# Side-chain requirements of a nanobody against an Arcicella glyoxalase

The target is a protein from Arcicella annotated as a glyoxalase, and the sequence used may represent one domain of it. The site combines helical surfaces with a loop of hydrophobic and acidic residues.

Target sequence: MNRETDIKNIRPILTFEIEAEGELEKFQNEVLRPILKLQHELLKQIFKTYCDKRKGTFYKLSDKDKLIYIDQAVRKDMKFKHYLEGIITGVFTLEEYQNFLKNEEELTKRMVNLLVQRLQSGV

Starting nanobody (VHH) sequence: QLQLVESGGGLVQAGGSMRLSCAASRNIVIADVGWHRQAPGKQRELVAKIDLGIITYADSVKGRFTISRDNTKNTVYLQMNSLKVEDTAVYYCAALIVKDDRTYWGQGTQVTVSS

This is the structural model for those sequences.
Amino acid sequence: MNRETDIKNIRPILTFEIEAEGELEKFQNEVLRPILKLQHELLKQIFKTYCDKRKGTFYKLSDKDKLIYIDQAVRKDMKFKHYLEGIITGVFTLEEYQNFLKNEEELTKRMVNLLVQRLQSGV
Amino acid sequence: QLQLVESGGGLVQAGGSMRLSCAASRNIVIADVGWHRQAPGKQRELVAKIDLGIITYADSVKGRFTISRDNTKNTVYLQMNSLKVEDTAVYYCAALIVKDDRTYWGQGTQVTVSS
């Protein structure tokens, strides 16, 4: 088994008809978005569990308020945010992790934005 | 299934202004959206996009074009000022729908800038 090769092989190939603008967007589109898609069903279950542990308040909200709830849960609940970030970074190759570190602050912002967007897509 | 319908194109004199609209058939509040154009004999190119809240413009249109969106109307706009003959193209609206992991395209609207 080769972790690096196997991790790359389980990811979906995403085709974007729009060229990336710079290294940040390239990493976003070639690494982050495929991993977000790979993890999509797991992320849904994780979020369901998050909501269930909080008395299911989420399920009673309007669609608009559900979007706000997701945004707040991912951005302001630091334990949840770091949990989700680990689920994404845990699927990086070592080379990708080194590249991520080169622009860690900005790529973390993009990762969080993608997590919010991905979870909101289920509403 | 998402339908995107562009409007607002037509003929305009160089130096003029024009506003394109793109109406979506369903809610696109969380979609990444953009405008592309294709001139005769050329490849389709990005004009402007809103990607995860980040606005990007092609160098050729910076300072002249403005992308915006009205989420209450599910509409994306492209305000085009100081138009040049080189801006002549078919303009396409695009939306990346995360749930589908797909980019949807409109049919396009012709913009013709005459000297």

Numbering is sequential along each chain and follows no antibody scheme. The target loop spans L14 to E21, and the helical surfaces include E25 to K37 and R110 to S121. All structures and outcomes here come from computed models of the complex, and none is measured. Each round alters the parent sequence, the best design so far, and substitutions are carried forward only when the variant ranks higher.

## CDR1 and CDR3 at the target loop and helices

Round 1 makes D32V in CDR1, and predicted affinity increases. The aspartate forms a salt bridge with target R33 and a hydrogen bond to target Q117, whereas valine rests against target I18. Binder V29 also takes over from I30 against target Q117, Q120 and S121. The new packing appears to outweigh the lost polar bonds, and V32 enters the parent sequence.

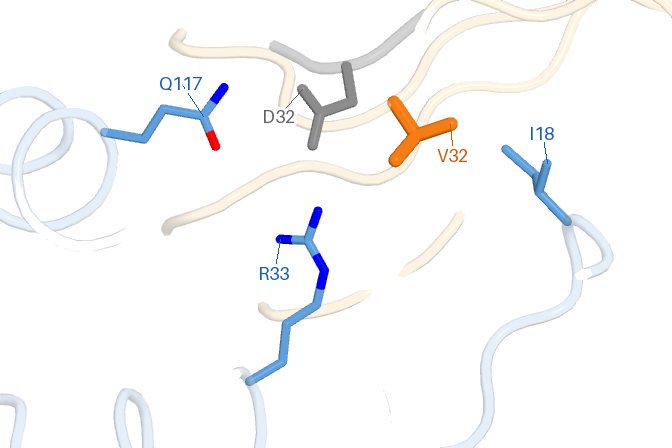
D32V is shown with the old side chain in gray, the new one in orange, and target I18, R33 and Q117 in blue. Each close-up shows one of several predicted models, with close polar atoms joined by dashes; only those that persist from model to model count as bonds in the text.

In round 2, D101R in CDR3 sends computed binding sharply down. The aspartate pairs with target K37 and R118, but the arginine variant cannot be placed reliably. Repulsion from this basic pair is a likely cause.

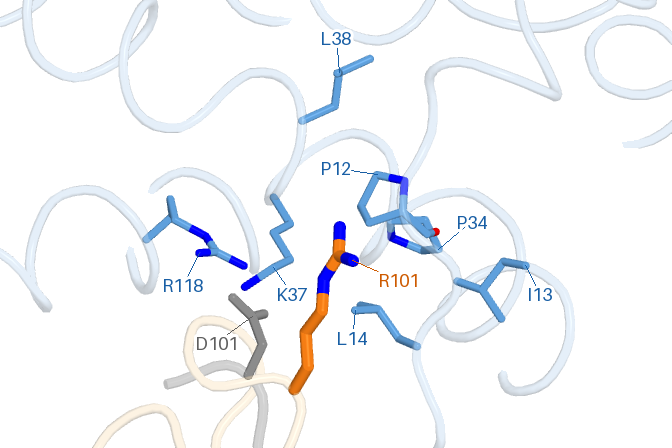
D101R is overlaid on the earlier pose near target L14, K37 and R118.

Round 3 introduces V32A, which ranks lower. Alanine only grazes target I18, suggesting that valine's additional methyl groups supply useful packing.

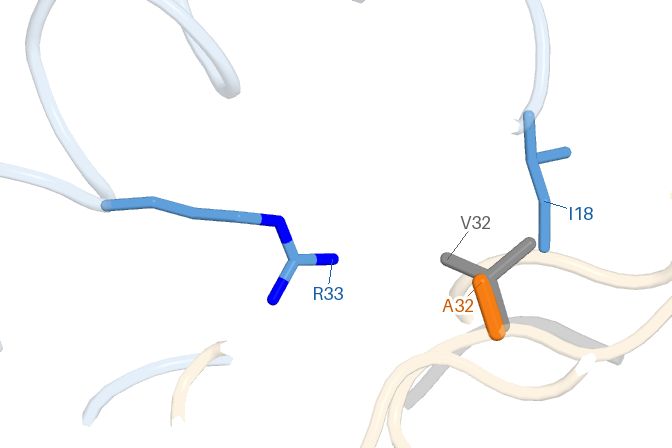
V32A appears beside target I18 and R33.

Round 4 combines I28V, V29I and V32A in CDR1, and predicted affinity is essentially unchanged. Position 28 makes no lasting contact in either form, I29 keeps valine's contacts with target Q117, Q120 and S121, and A32 again scarcely reaches target I18. Since V32A alone is unfavorable, one or both of its companions may compensate.

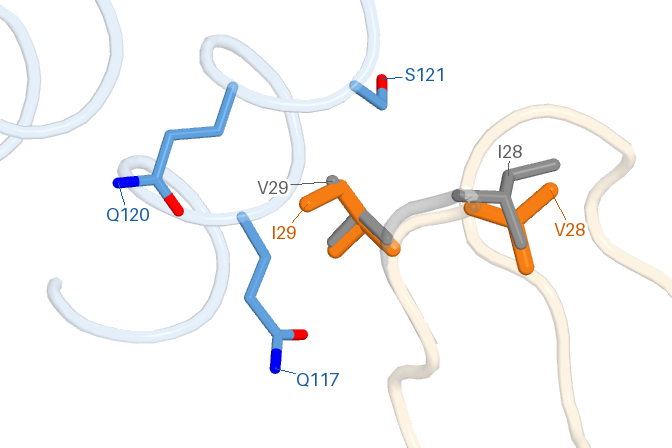
V29I and I28V are shown with target Q117, Q120 and S121.

## CDR2 and the flanking loops

With V32L, I54V and D101E in round 5, computed binding goes down. Leucine still lies against target I18, and position 54 in CDR2 remains at the fringe of target R110. E101 keeps the salt bridge to target R118 and contacts target L14 and K37, but no longer forms an ion pair with the lysine. That loss is a plausible cause, although it is not isolated.

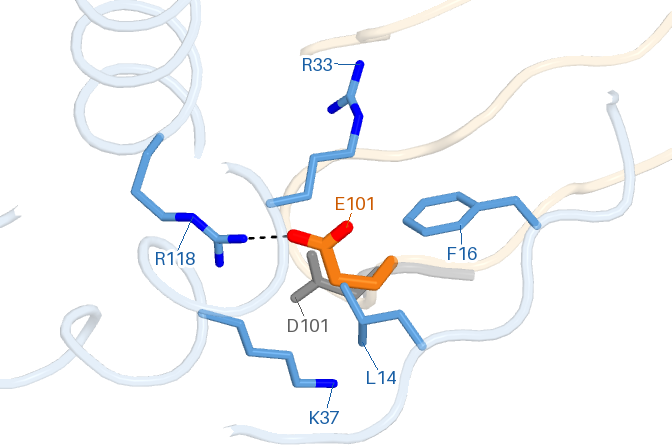
D101E is drawn among target L14, F16, R33, K37 and R118.

Round 6 brings together D51Y, T56V and D101T, and the variant ranks far lower. In the parent's CDR2, D51 hydrogen-bonds to target Q28 and pairs with target R33, despite lying near the like charge of target E25, while T56 leans on target E21. These residues change along with the acidic CDR3 anchor, and no dependable pose remains from which to separate their effects.

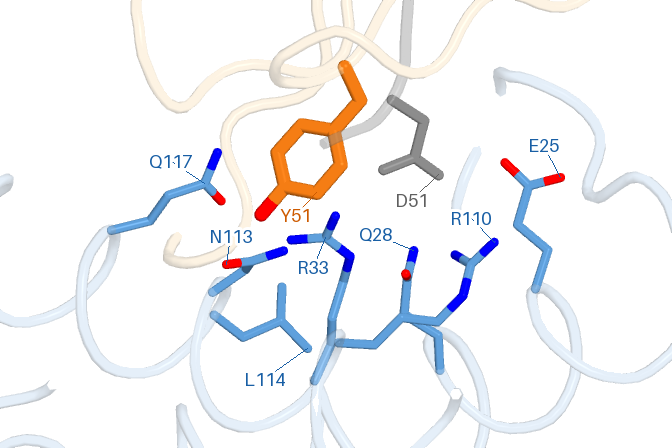
D51Y is superimposed on the earlier pose near target E25, Q28 and R33.

In round 7, V29S, D51Y and T56R produce a large decrease in predicted affinity. S29 and R56 lose steady contact, and the nanobody shifts so that Y51 meets target Q117 and Q120, hydrogen-bonding to the latter. Binder V32 leaves target I18, and binder K49 loses its bonds to target E19 and E25. New contacts elsewhere, such as binder L52 with target L67, apparently fail to compensate.

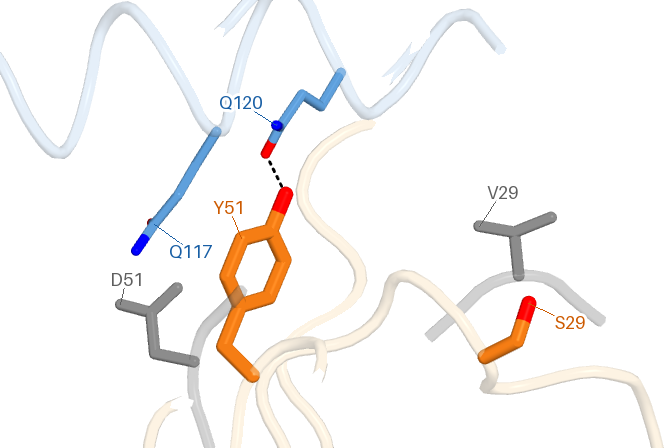
D51Y and V29S appear with target Q117 and Q120, with the old binder laid onto the new pose.

Round 8 tests V29A, V32P and K99E, and computed binding falls steeply. A29 disengages, P32 contacts target Q117 instead of I18, and position 99 in CDR3 stays peripheral. Binder I30 regains contact with target Q117 and Q120, but binder A94, L96 and V98 lose packing with target I18, R33 and S121, respectively. A smaller side chain and a restrictive proline could disturb CDR1, though the charge reversal may also contribute.

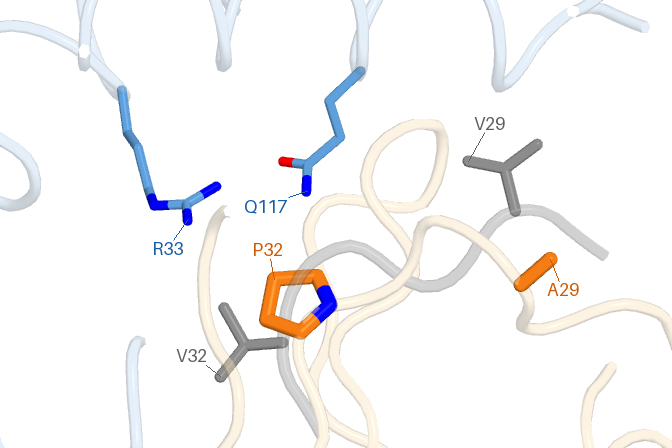
V29A and V32P are shown near target R33 and Q117, with the old binder laid onto the new pose.

Round 9 makes D51Q alone, which ranks far lower. The aspartate's bonds to target Q28 and R33 give way to a complex with no reliable pose. Glutamine is both neutral and longer, so either charge or fit could be responsible.

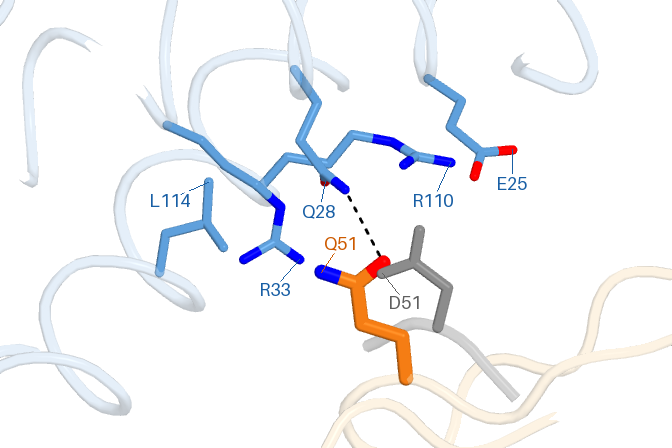
D51Q is drawn with target E25, Q28, R33, R110 and L114.

## The interface rim and the target's C-terminal helix

In round 10, D100E in CDR3 causes predicted affinity to decrease greatly. Both acids merely brush target K37, and elsewhere binder V29 loses contact with target Q120. These small differences do not explain so large an effect.

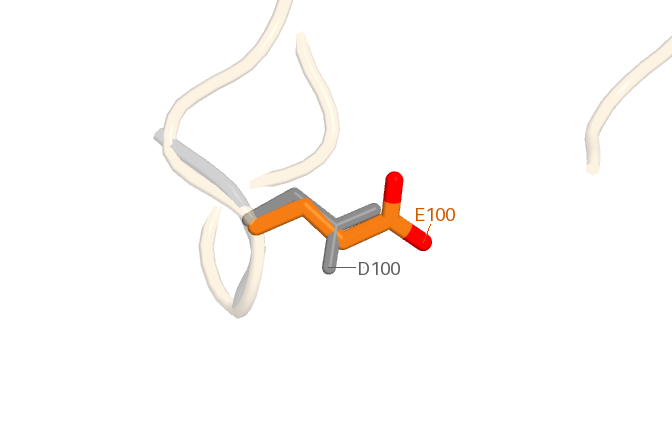
D100E is shown with no target residue close enough to be drawn.

Round 11 introduces A31G in CDR1, and computed binding goes up. Alanine and glycine both make only marginal contact with target R33 and Q117, so the contacts offer no explanation. Glycine's backbone freedom may help the loop settle. G31 joins V32 in the parent sequence.

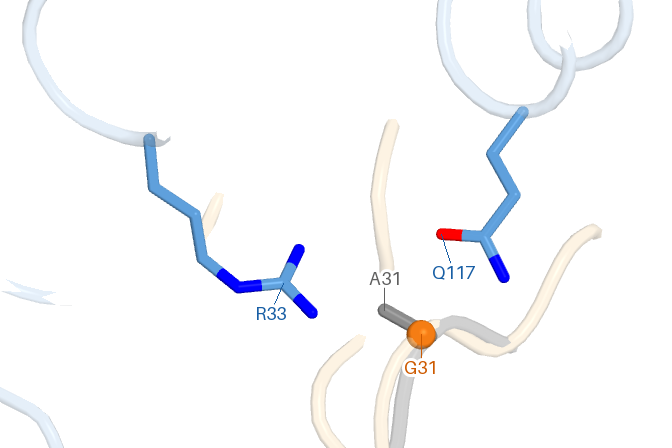
A31G appears beside target R33 and Q117.

With I54L in round 12, the ranking stays about level. Either isomer only skims target R110, consistent with a rim position where branching matters little.

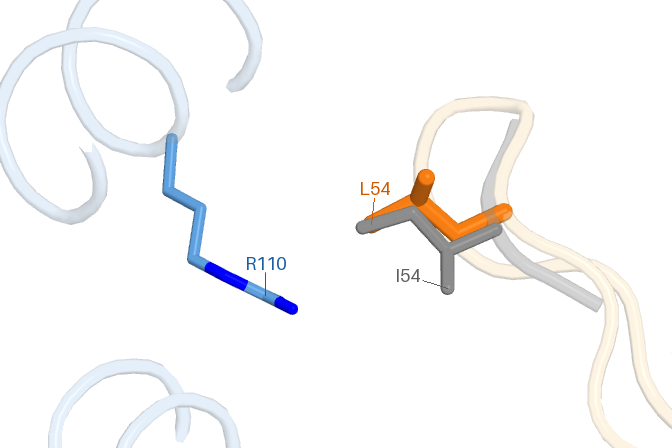
I54L is shown next to target R110.

Round 13 makes L52A in CDR2, and predicted affinity holds steady. Leucine lies across target R110, N113 and L114. Alanine gives up that packing but hydrogen-bonds to target N113 through its backbone, while binder I54 settles against target R110. These gains may offset the loss, and the parent keeps L52.

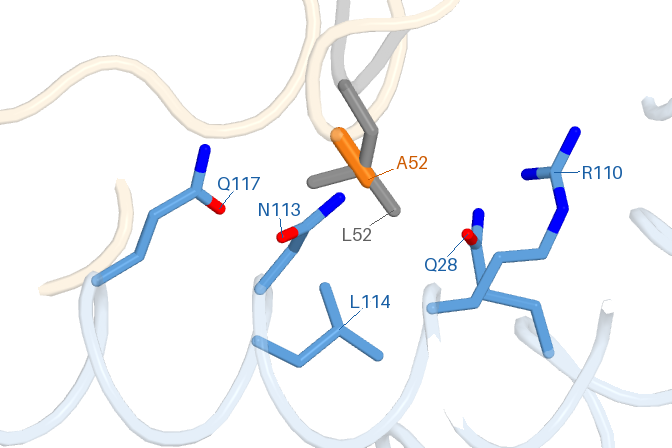
L52A is drawn among target Q28, R110, N113, L114 and Q117.

In round 14, V29Y ranks much lower. Valine fits against target Q117, Q120 and S121, whereas tyrosine retains only a glancing contact with Q120. The aromatic ring is probably too bulky for a surface that accommodates valine or isoleucine.

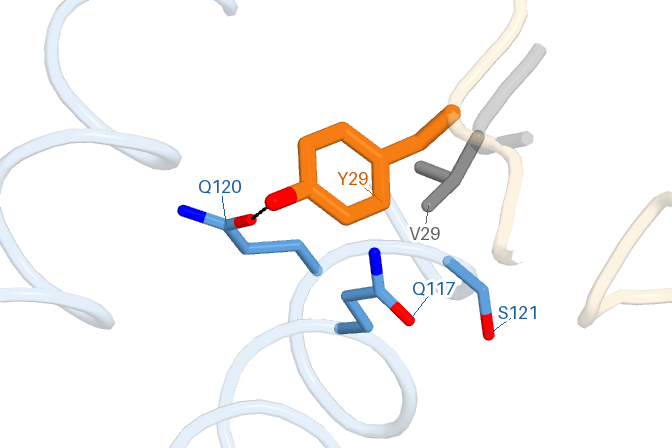
V29Y appears with target Q117, Q120 and S121.

## The polar contacts of CDR2 and CDR3

Round 15 combines K49L, D51T and T56G, and computed binding drops sharply. In the parent, K49 forms a salt bridge with target E25, hydrogen-bonds to the backbone of target E19 and, like binder T56, contacts target E21. The variant also lacks the carboxylate that engages target Q28 and R33, and its placement is uncertain. The loss cannot be assigned to any one substitution.

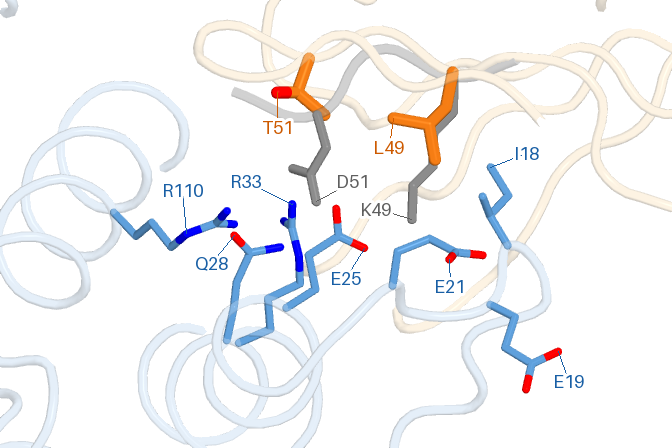
D51T and K49L are overlaid on the earlier pose near target E19, E21, E25, Q28 and R33.

Round 16 combines I28V, D51N and I97V, and predicted affinity increases. N51 gives up the salt bridge with target R33, keeps the hydrogen bond to target Q28 and gains one to target E25, previously a like-charged neighbor. The backbone of binder I30 bonds to target Q117 again. Positions 28 and 97 make no steady target contact before or after, so relief of repulsion at position 51 is a reasonable but unisolated explanation. The result also suggests that glutamine's difficulty there lies in its length. All three substitutions pass into the parent sequence.

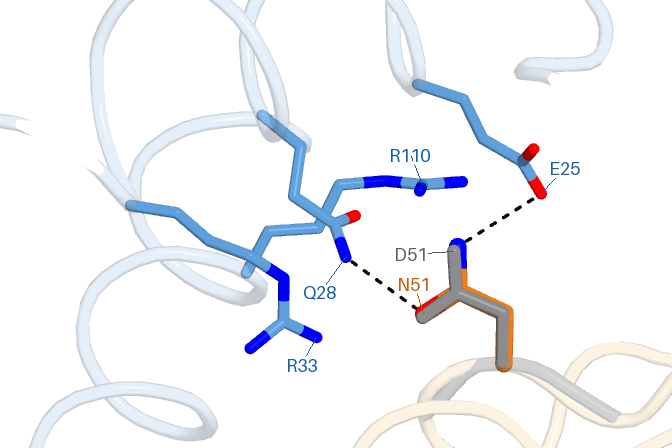
D51N is shown with target E25, Q28, R33 and R110.

In round 17, K99A leaves computed binding much as it was. Lysine and alanine alike hardly reach target S121, so this side chain appears to contribute little, and the substitution is not kept.

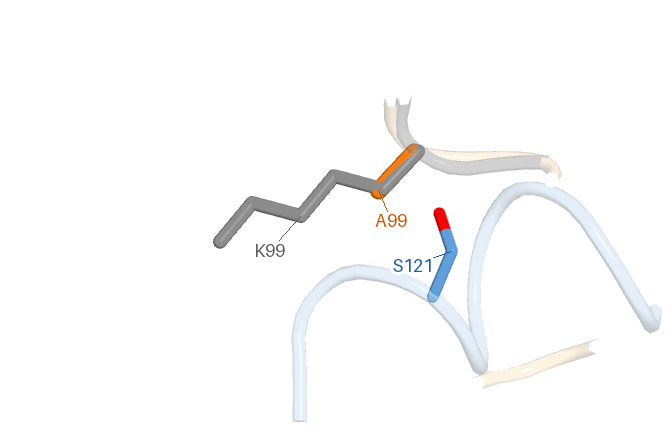
K99A appears near target S121.

Round 18 tests D101Q, which ranks lower. Glutamine lies against target L14, R33 and K37 but cannot form the salt bridges to target K37 and R118. New backbone hydrogen bonds, from binder K99 to target R118 and binder D100 to target K37, seem insufficient to replace the negative charge.

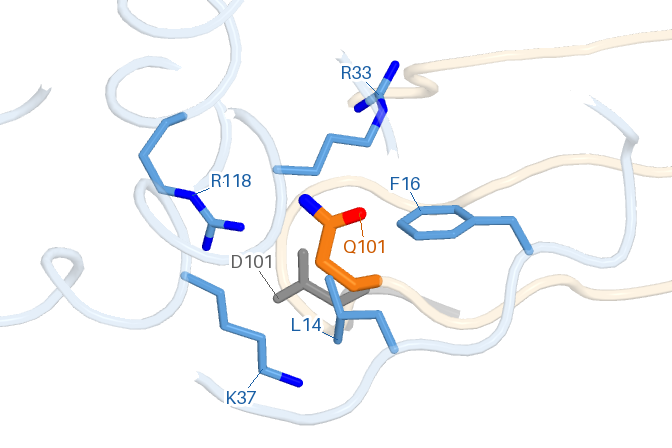
D101Q is drawn among target L14, F16, R33, K37 and R118.

With K49Q in round 19, predicted affinity decreases steeply. Lysine contacts target I18, the E19 backbone and the E25 carboxylate, while glutamine only grazes I18. Binder I30 also loses its bond to target Q117, and binder T103 its contact with target E17. This acidic region appears to need lysine's reach and positive charge.

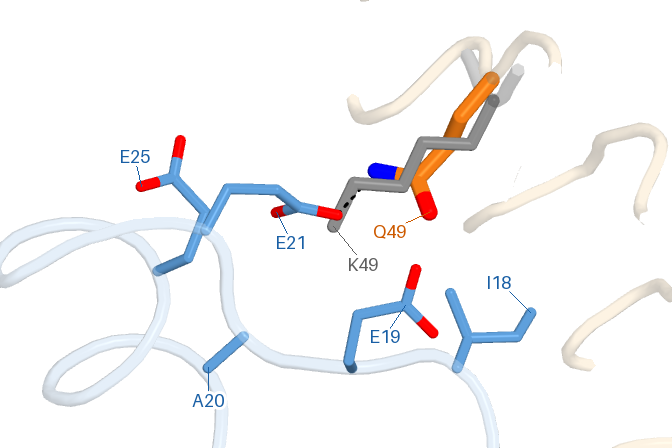
K49Q is shown beside target I18, E19, A20, E21 and E25.

## What the target wants from a binder

The best design is that of round 16, which carries I28V, A31G, D32V, D51N and I97V. It ranks far above the start, and its interface is predicted with confidence.

Final sequence: QLQLVESGGGLVQAGGSMRLSCAASRNVVIGVVGWHRQAPGKQRELVAKINLGIITYADSVKGRFTISRDNTKNTVYLQMNSLKVEDTAVYYCAALVVKDDRTYWGQGTQVTVSS

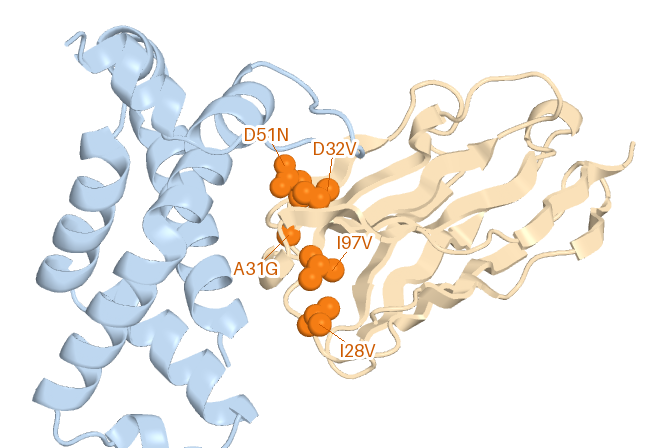
The whole final complex shows the target in pale blue, the binder in pale orange, and side chains that differ from the start as orange spheres.

The predictions favor two charged anchors on the binder: K49 facing target E25 and the E19 backbone, and D101 facing target K37 and R118. At binder position 51 they favor a short polar side chain, with asparagine bonding to target E25 and Q28 in the best design. In CDR1 they favor glycine at 31 and compact branched hydrophobic residues at 29 and 32, which meet the target's Q117 to S121 surface and I18, respectively. Binder H36, A94, L96, T103 and W105 add contacts with the target loop, and binder V98 with the C-terminal helix, although none of these is varied.

Binder positions 52, 54 and 99 tolerate the single substitutions tried. The predictions argue against neutralizing either anchor, reversing the charge at 101, lengthening residue 51, placing tyrosine at 29 or shrinking residue 32 on its own. They also favor keeping D100, where even a conservative substitution greatly lowers computed binding despite minimal contact with the target.